Student: The target is a large ribosomal subunit protein uL30-like ferredoxin-like fold domain-containing protein, or one domain of it: MIAIIRIRGQIGLRKDVAETFKRLRLGKKYTCVLIEPTKENLGMISKLRNFAAYGEIDEETKKELIEKRGKKNKDGKLKPFFRLHPPRGGIKSKVHFPKGILGDNKEKINDLIRRML

The starting design is a 94-residue minibinder: DRRFIRLLKRKARRSRDRSLKRFYRTLYRSAKQAADTYDELEAEGGDEDDEDEDEGFGVDWEEFYDDALEYIDENARSRRDRRNLRRTVRRAQQ

Modelled complex:
Amino acid sequence: MIAIIRIRGQIGLRKDVAETFKRLRLGKKYTCVLIEPTKENLGMISKLRNFAAYGEIDEETKKELIEKRGKKNKDGKLKPFFRLHPPRGGIKSKVHFPKGILGDNKEKINDLIRRML
Amino acid sequence: DRRFIRLLKRKARRSRDRSLKRFYRTLYRSAKQAADTYDELEAEGGDEDDEDEDEGFGVDWEEFYDDALEYIDENARSRRDRRNLRRTVRRAQQ
Repeated sequence: MIAIIRIRGQIGLRKDVAETFKRLRLGKKYTCVLIEPTKENLGMISKLRNFAAYGEIDEETKKELIEKRGKKNKDGKLKPFFRLHPPRGGIKSKVHFPKGILGDNKEKINDLIRRML
Repeated sequence: DRRFIRLLKRKARRSRDRSLKRFYRTLYRSAKQAADTYDELEAEGGDEDDEDEDEGFGVDWEEFYDDALEYIDENARSRRDRRNLRRTVRRAQQ
């Protein structure tokens, strides 16, 4: 399962990137979603390489994410997105992982999520 | 908000400095894209499911202004350009 966290705001987005954020319910900066690594979803993630941080979420981090930031709609179902805080300690750099936060953070996405709870 | 989009369009059209002109054009396009997305969601979202507090693609202009200031600080090519662009955005924030 892949976690995606929106890093870039609304300025300078190409139309296809803005549409991808809309489809994934990543409407605001620092929103997080959890998605299955399907071929279609991986294709959408590839468009976000310069605008979001993503990686494979582990079960322990997923449980903590749901506990601290999870919200349910009126039907009792968990909402498909999580609103996170800006990361503690700030963002080192908006270049690609490992020098910065953007793109595939692999397992380090779990550390980033915990910094944003 | 419509006033800010109109201001950006005017600044993009009237700026003689190519760097500022390009920058105002980028801000204008982003603001218009955000506003158009909200209009589309509003047109589609007029259904019975009001309890779905979604998901918030409506334009939060306060957040947009903050995003604009951040983008300016990261991308302006000179201190003069940054000051000009920031002043325009801060005036819209009031």

What is the site like?

Tutor: The target presents a loop running through G9, Q10, I11 and L13, a helical surface around A18 and K22, and many basic residues, including R8, K29 and K94. Structures and effects on binding are all computed rather than measured. Each candidate carries binder substitutions and is compared with the baseline, the best design so far.

Student: Which binds more tightly, the candidate with E53Q and E70Y or the starting design?

Tutor: The starting design, by prediction. E70, on binder helix 3, forms salt bridges with target K29 and K94, which tyrosine cannot replace. E53, in the binder's loop, has no lasting contact. That points toward E70Y, but the candidate cannot be placed reliably and neither substitution is isolated.

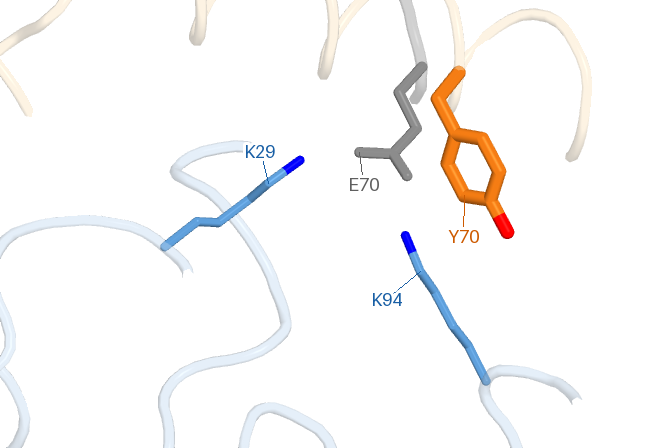
E70Y near target K29 and K94, with the old side chain gray, the new one orange and target residues blue. These views use one predicted model apiece and draw its polar contacts as dashes; a bond that most other predictions lack is treated as absent in the text.

Student: After Q33I, D60N and D67T, does the binder bind more or less avidly?

Tutor: Far less avidly, the prediction suggests, with no dependable pose. Binder Q33 and D60 only graze the target, whereas D67 lies against target G9, hydrogen-bonds to the Q10 backbone and pairs with K29. Losing that aspartate is the likeliest cause.

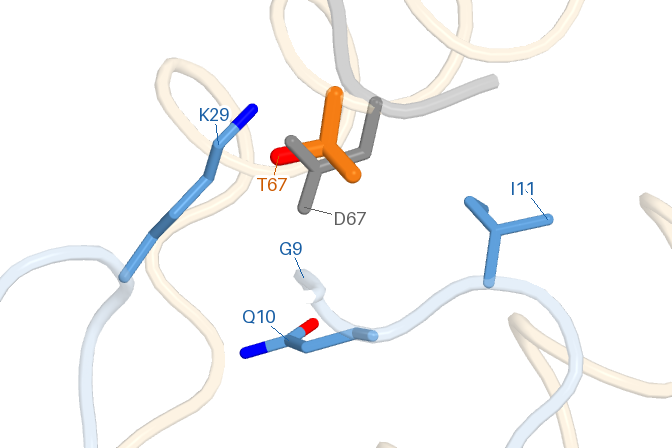
D67T beside target G9, Q10, I11 and K29.

Student: Does binding survive E63D, F64D and E70L intact?

Tutor: No, it is predicted to weaken greatly, and the pose is uncertain. Binder E63 makes little contact, but F64 rests on target Q10 and I11. Putting a charge against isoleucine while removing binder E70's salt bridges could both be costly.

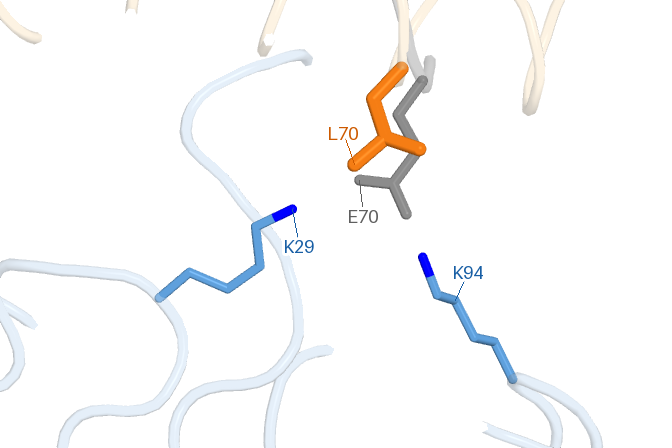
E70L near target K29 and K94, with the candidate laid onto the earlier pose.

Student: What should T37I, E51D and F64M do to target engagement?

Tutor: Stronger engagement is predicted, so all three enter the baseline. On binder helix 2, I37 meets target A18 and K22, where threonine had no stable contact. Binder position 51 stays free, and M64 touches target Q10 and I11 more lightly than phenylalanine. Binder Q33 and E63 gain hydrogen bonds to the target backbone, while L27 and A68 lose their packing against target I11. The added nonpolar surface at 37 may help, but the credit cannot be divided.

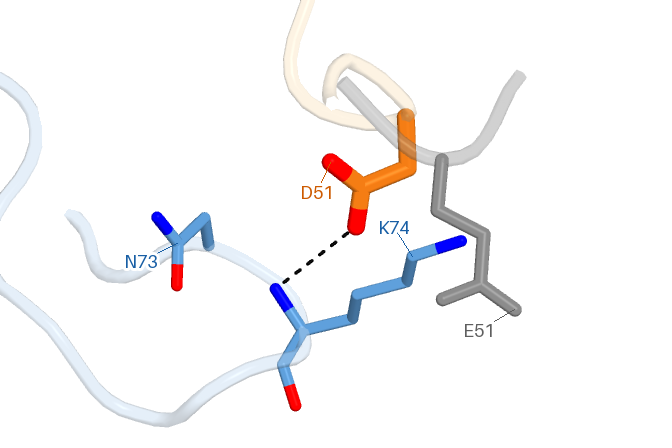
E51D near target N73 and K74.

Student: Compare D81N with the baseline: which binds more tightly?

Tutor: Neither; their predicted binding is about equal, and the baseline stays. On binder helix 4, neither aspartate nor asparagine holds on to the target.

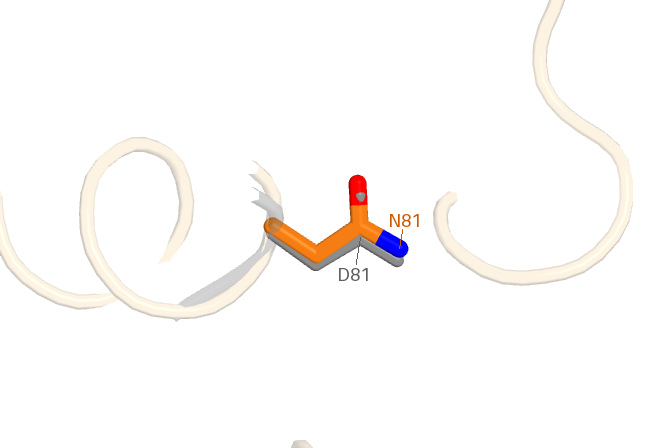
D81N, with no target residue close enough to draw.

Student: After D67T alone, is binding more or less avid?

Tutor: Much less avid in the prediction, with no trustworthy pose. Aspartate fits against target G9 and I11 while engaging the Q10 backbone and K29. Neutral, branched threonine presumably cannot supply that combination of shape and charge.

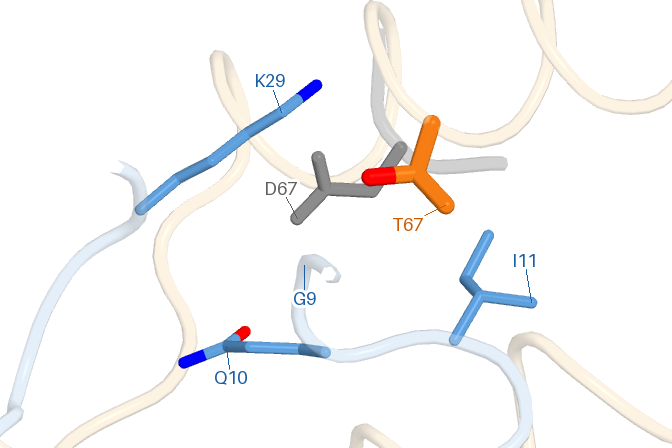
D67T among target G9, Q10, I11 and K29.

Student: Does binding survive E44Q intact?

Tutor: Yes, it is modelled as essentially unchanged, so the baseline stands. On binder helix 2, E44 only brushes target K22, so glutamine has little to lose. Elsewhere, binder E55 meets target F81 without evident benefit.

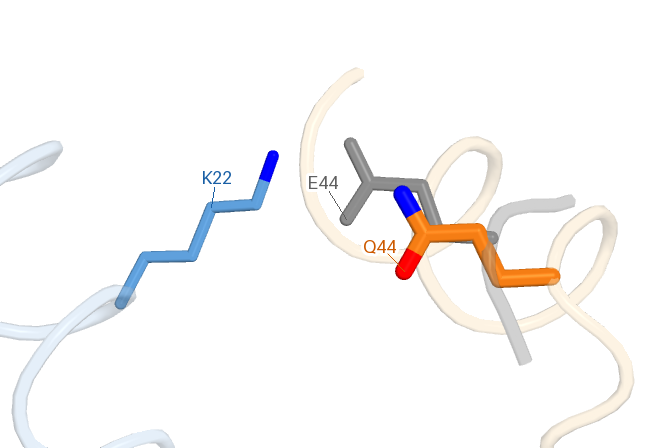
E44Q near target K22.

Student: Predict the consequence of S30L for engagement.

Tutor: Stronger engagement is expected, and L30 joins the baseline. On binder helix 2, serine touches target I11 and hydrogen-bonds to the G12 backbone. Leucine gives up that bond but offers I11 a larger hydrophobic partner. The pose also shifts: binder I37 moves from target A18 and K22 to K15, and binder Y38 engages target R6 and Q10. The gain may reflect both the local fit and this repositioning.

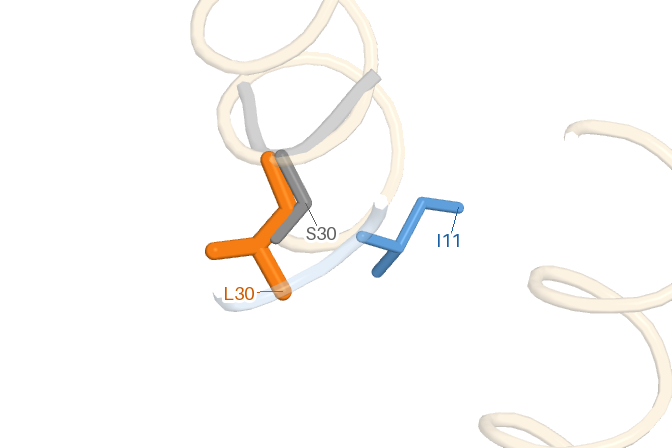
S30L beside target I11, with the old binder laid onto the new pose.

Student: Which binds more tightly, E74Q or the baseline?

Tutor: The baseline is predicted to. E74, on binder helix 3, forms a salt bridge with target R8, while glutamine finds no steady partner. Their shapes are similar, so charge probably matters here.

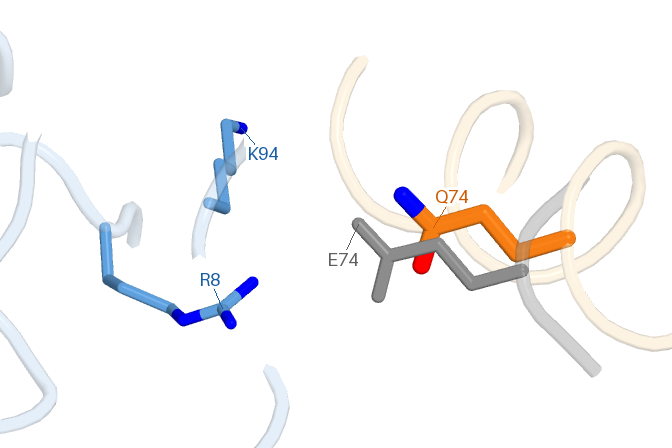
E74Q near target R8 and K94.

Student: After D60P and E70D, does it bind more or less avidly?

Tutor: Far less avidly, as modelled. Binder D60 pairs with target K28 and hydrogen-bonds through its backbone to target Q10. Proline, lacking both charge and a backbone NH, loses these links. Binder D70 keeps the salt bridge to target K94 and adds K29, making proline the stronger suspect.

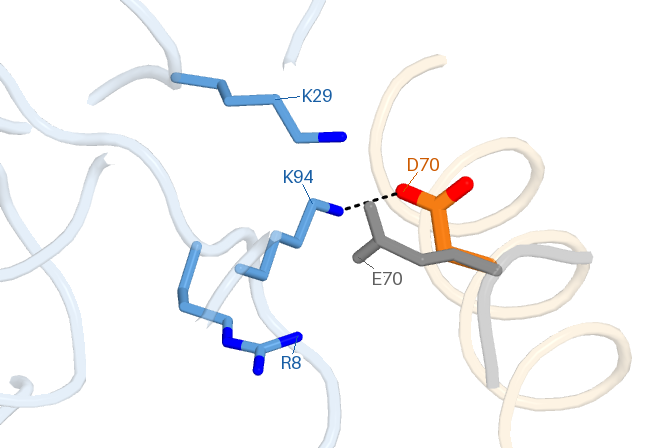
E70D near target R8, K29 and K94.

Student: Does binding survive Y38N and M64V intact?

Tutor: No, predicted binding falls sharply. Binder Y38 hydrogen-bonds to target R6 and covers Q10, L13 and A18, whereas asparagine scarcely reaches Q10. Valine at binder position 64 keeps target Q10 but loses I11. Both replacements seem too short, though their shares of the loss are unknown.

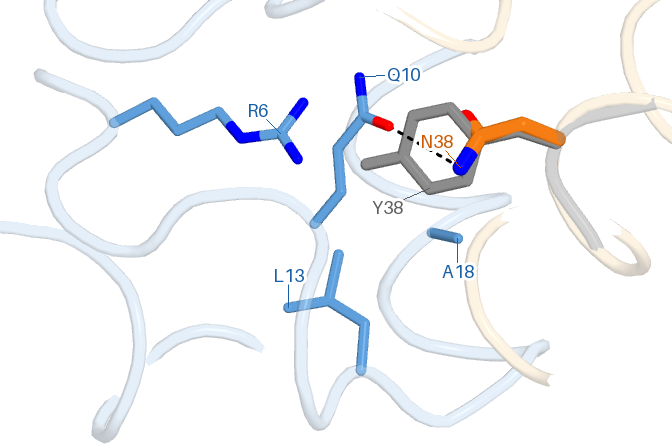
Y38N with target R6, Q10, L13 and A18.

Student: What do you expect of engagement with E55D and D67Y?

Tutor: I expect it to be much weaker. Tyrosine at binder position 67 still touches target I11, but loses aspartate's links to G9, Q10 and K29. Bulk apparently cannot replace those interactions. Binder position 55 makes only glancing contacts either way.

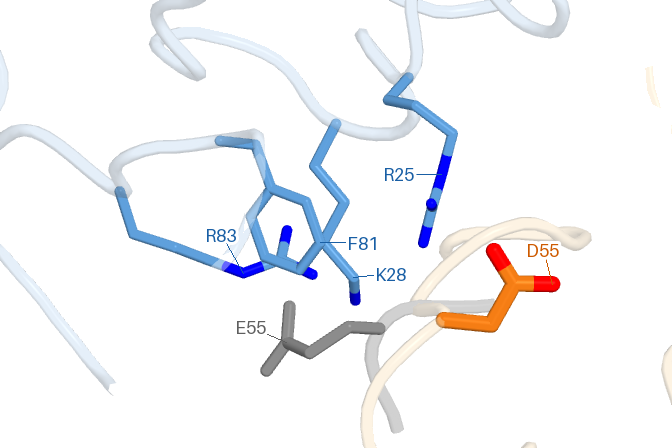
E55D near target R25, K28, F81 and R83.

Student: Compare I37L plus E63D with the baseline: which binds more tightly?

Tutor: The baseline does, in the prediction. Binder L37 keeps target K15 and adds A18. However, binder E63 lies along target Q10 and K29 and hydrogen-bonds to the K29 backbone, while the shorter aspartate only skims K28 and K29. Reach may matter even when charge is preserved.

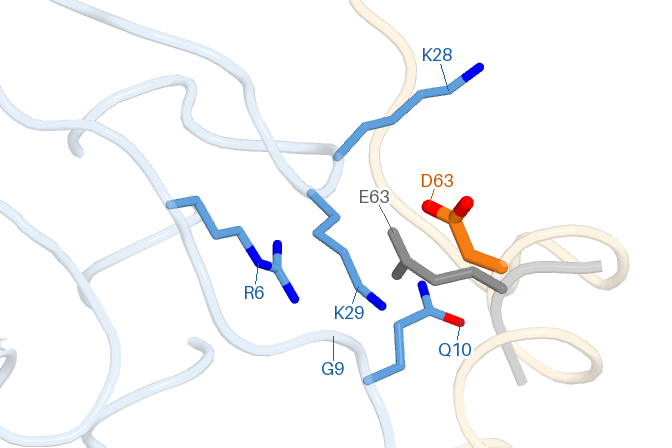
E63D with target R6, G9, Q10, K28 and K29.

Student: After A34I and D81N, is binding more or less avid?

Tutor: Far less avid, by prediction. D81N was neutral earlier, which implicates A34I on binder helix 2. Alanine sits against target Q10; isoleucine also reaches L13, while binder Y38 loses target L13 and binder M64 loses target Q10. The larger residue probably crowds its neighbours.

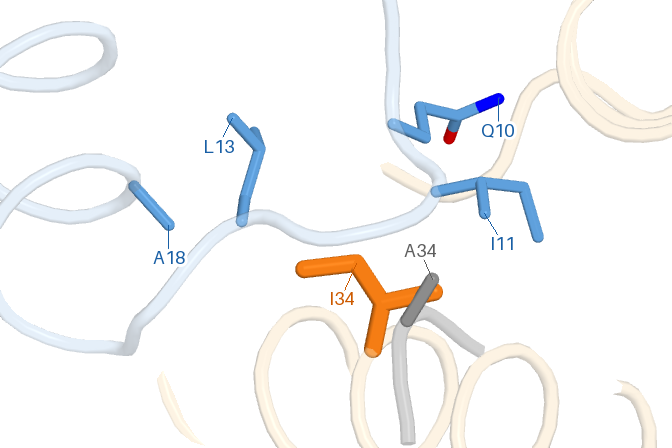
A34I beside target Q10, I11, L13 and A18.

Student: Does binding survive A34G, G56K and A68I intact?

Tutor: Yes, computed binding is about the same, and none is carried forward. Binder G34 loosens the contact with target Q10, position 56 stays free, and I68 packs more fully against target I11 than alanine does. Small gains and losses may cancel.

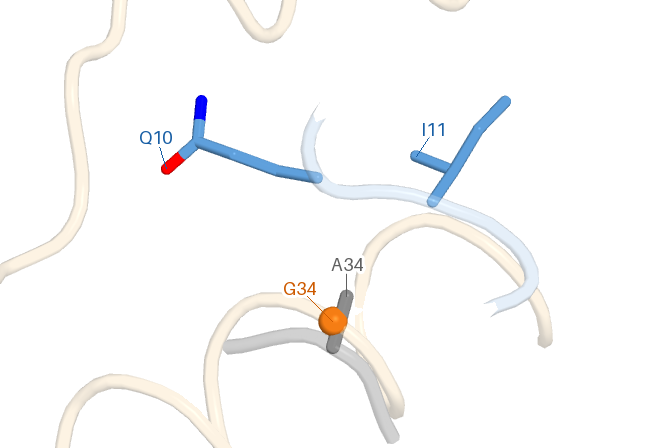
A34G beside target Q10 and I11.

Student: Predict the consequence of E55D and G58R for engagement.

Tutor: Stronger engagement is predicted, and both enter the baseline. In the binder's loop, E55 only grazes target F81 and R83, but D55 settles against F81 and forms a salt bridge with target K79. Binder D51 also meets target N73. Binder R58, like glycine, hardly touches target Q10. The contacts point to D55, but it also appeared in the poor D67Y candidate and is never tested alone.

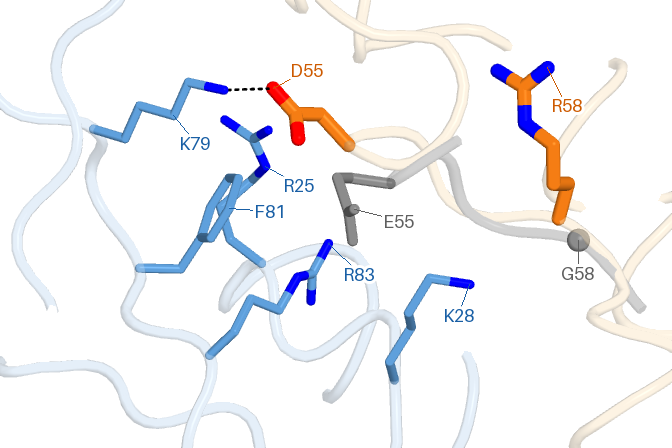
E55D and G58R near target R25, K28, K79, F81 and R83.

Student: Which binds more tightly, D67I or the baseline?

Tutor: The baseline, by a wide predicted margin; the candidate has no reliable placement. Isoleucine's side chain can neither hydrogen-bond to the target's Q10 backbone nor pair with K29. As with threonine and tyrosine, the missing carboxylate is the likely problem.

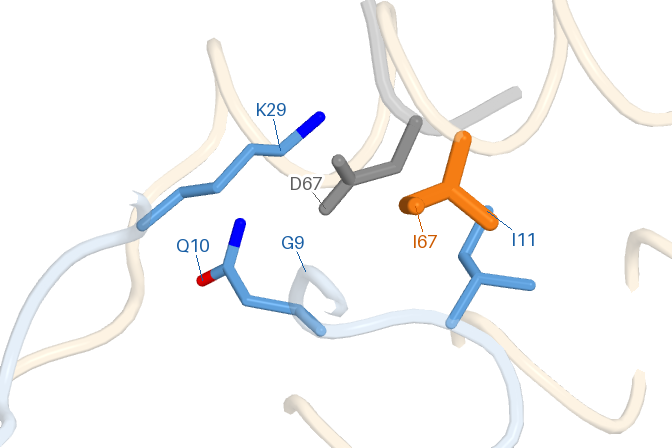
D67I near target G9, Q10, I11 and K29, with the candidate laid onto the earlier pose.

Student: After L30A and Y38F, does it bind more or less avidly?

Tutor: Less avidly, the prediction suggests. Alanine barely reaches target I11, which leucine covers. Phenylalanine keeps the ring contacts with target Q10 and L13 and adds A18, but loses tyrosine's hydrogen bond to R6. Either loss could contribute.

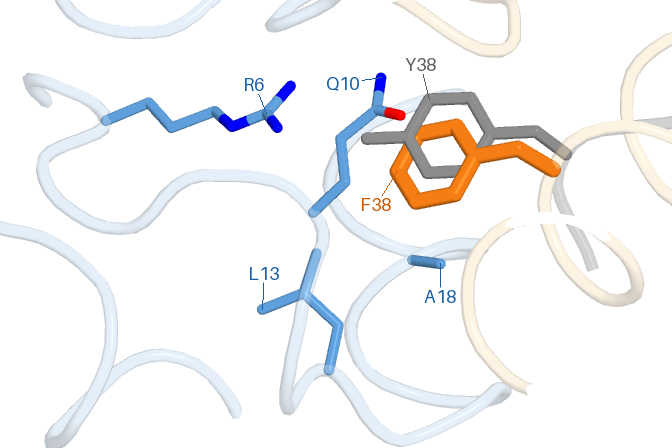
Y38F with target R6, Q10, L13 and A18.

Student: Does binding survive D54I intact?

Tutor: No, it is predicted to weaken. Binder D54 hydrogen-bonds through its backbone to target R83. With isoleucine that bond disappears, as does binder D50's salt bridge to target R25, suggesting that the loop sits differently.

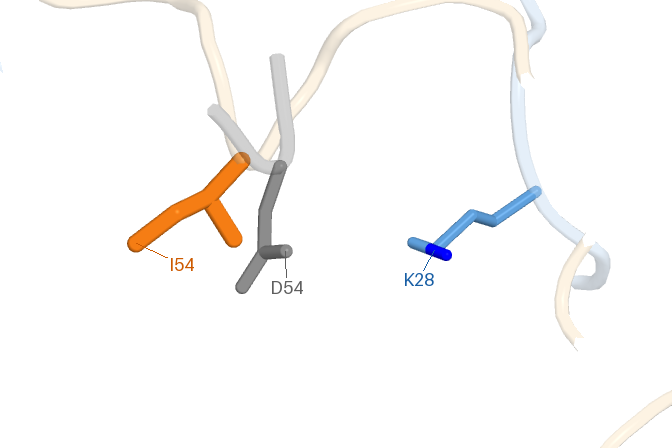
D54I near target K28.

Student: Which design is best overall?

Tutor: The one carrying S30L, T37I, E51D, E55D, G58R and F64M. It is predicted to bind far better than the start, with a confidently modelled interface: DRRFIRLLKRKARRSRDRSLKRFYRTLYRLAKQAADIYDELEAEGGDEDDDDEDDGFRVDWEEMYDDALEYIDENARSRRDRRNLRRTVRRAQQ

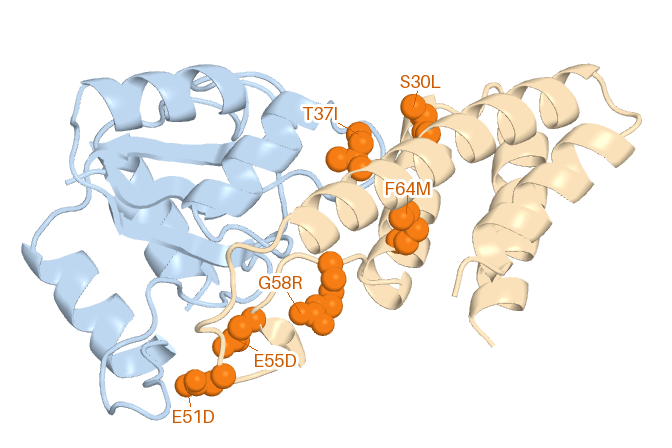
The final complex, with the target pale blue, the binder pale orange and side chains that differ from the start as orange spheres.

Student: What does this target want from a binder?

Tutor: The predictions favor well-placed acids around a hydrophobic contact with target I11. On binder helix 3, the clearest preference is aspartate at 67, facing target Q10 and K29. Glutamates at 63, 70 and 74 support it, between them reaching target K29, K94 and R8.

For packing, they favor binder L30 and M64 against target I11, a small residue at 34, and a tyrosine at 38 spanning target R6, Q10 and L13. They also favor an acidic binder loop, with D54, D55 and D60 meeting target R83, K79 and K28 respectively.

They argue against neutralizing the contacting acids or enlarging binder position 34 and, less certainly because those substitutions came in groups, against proline at 60 or shorter side chains at 38, 63 and 64.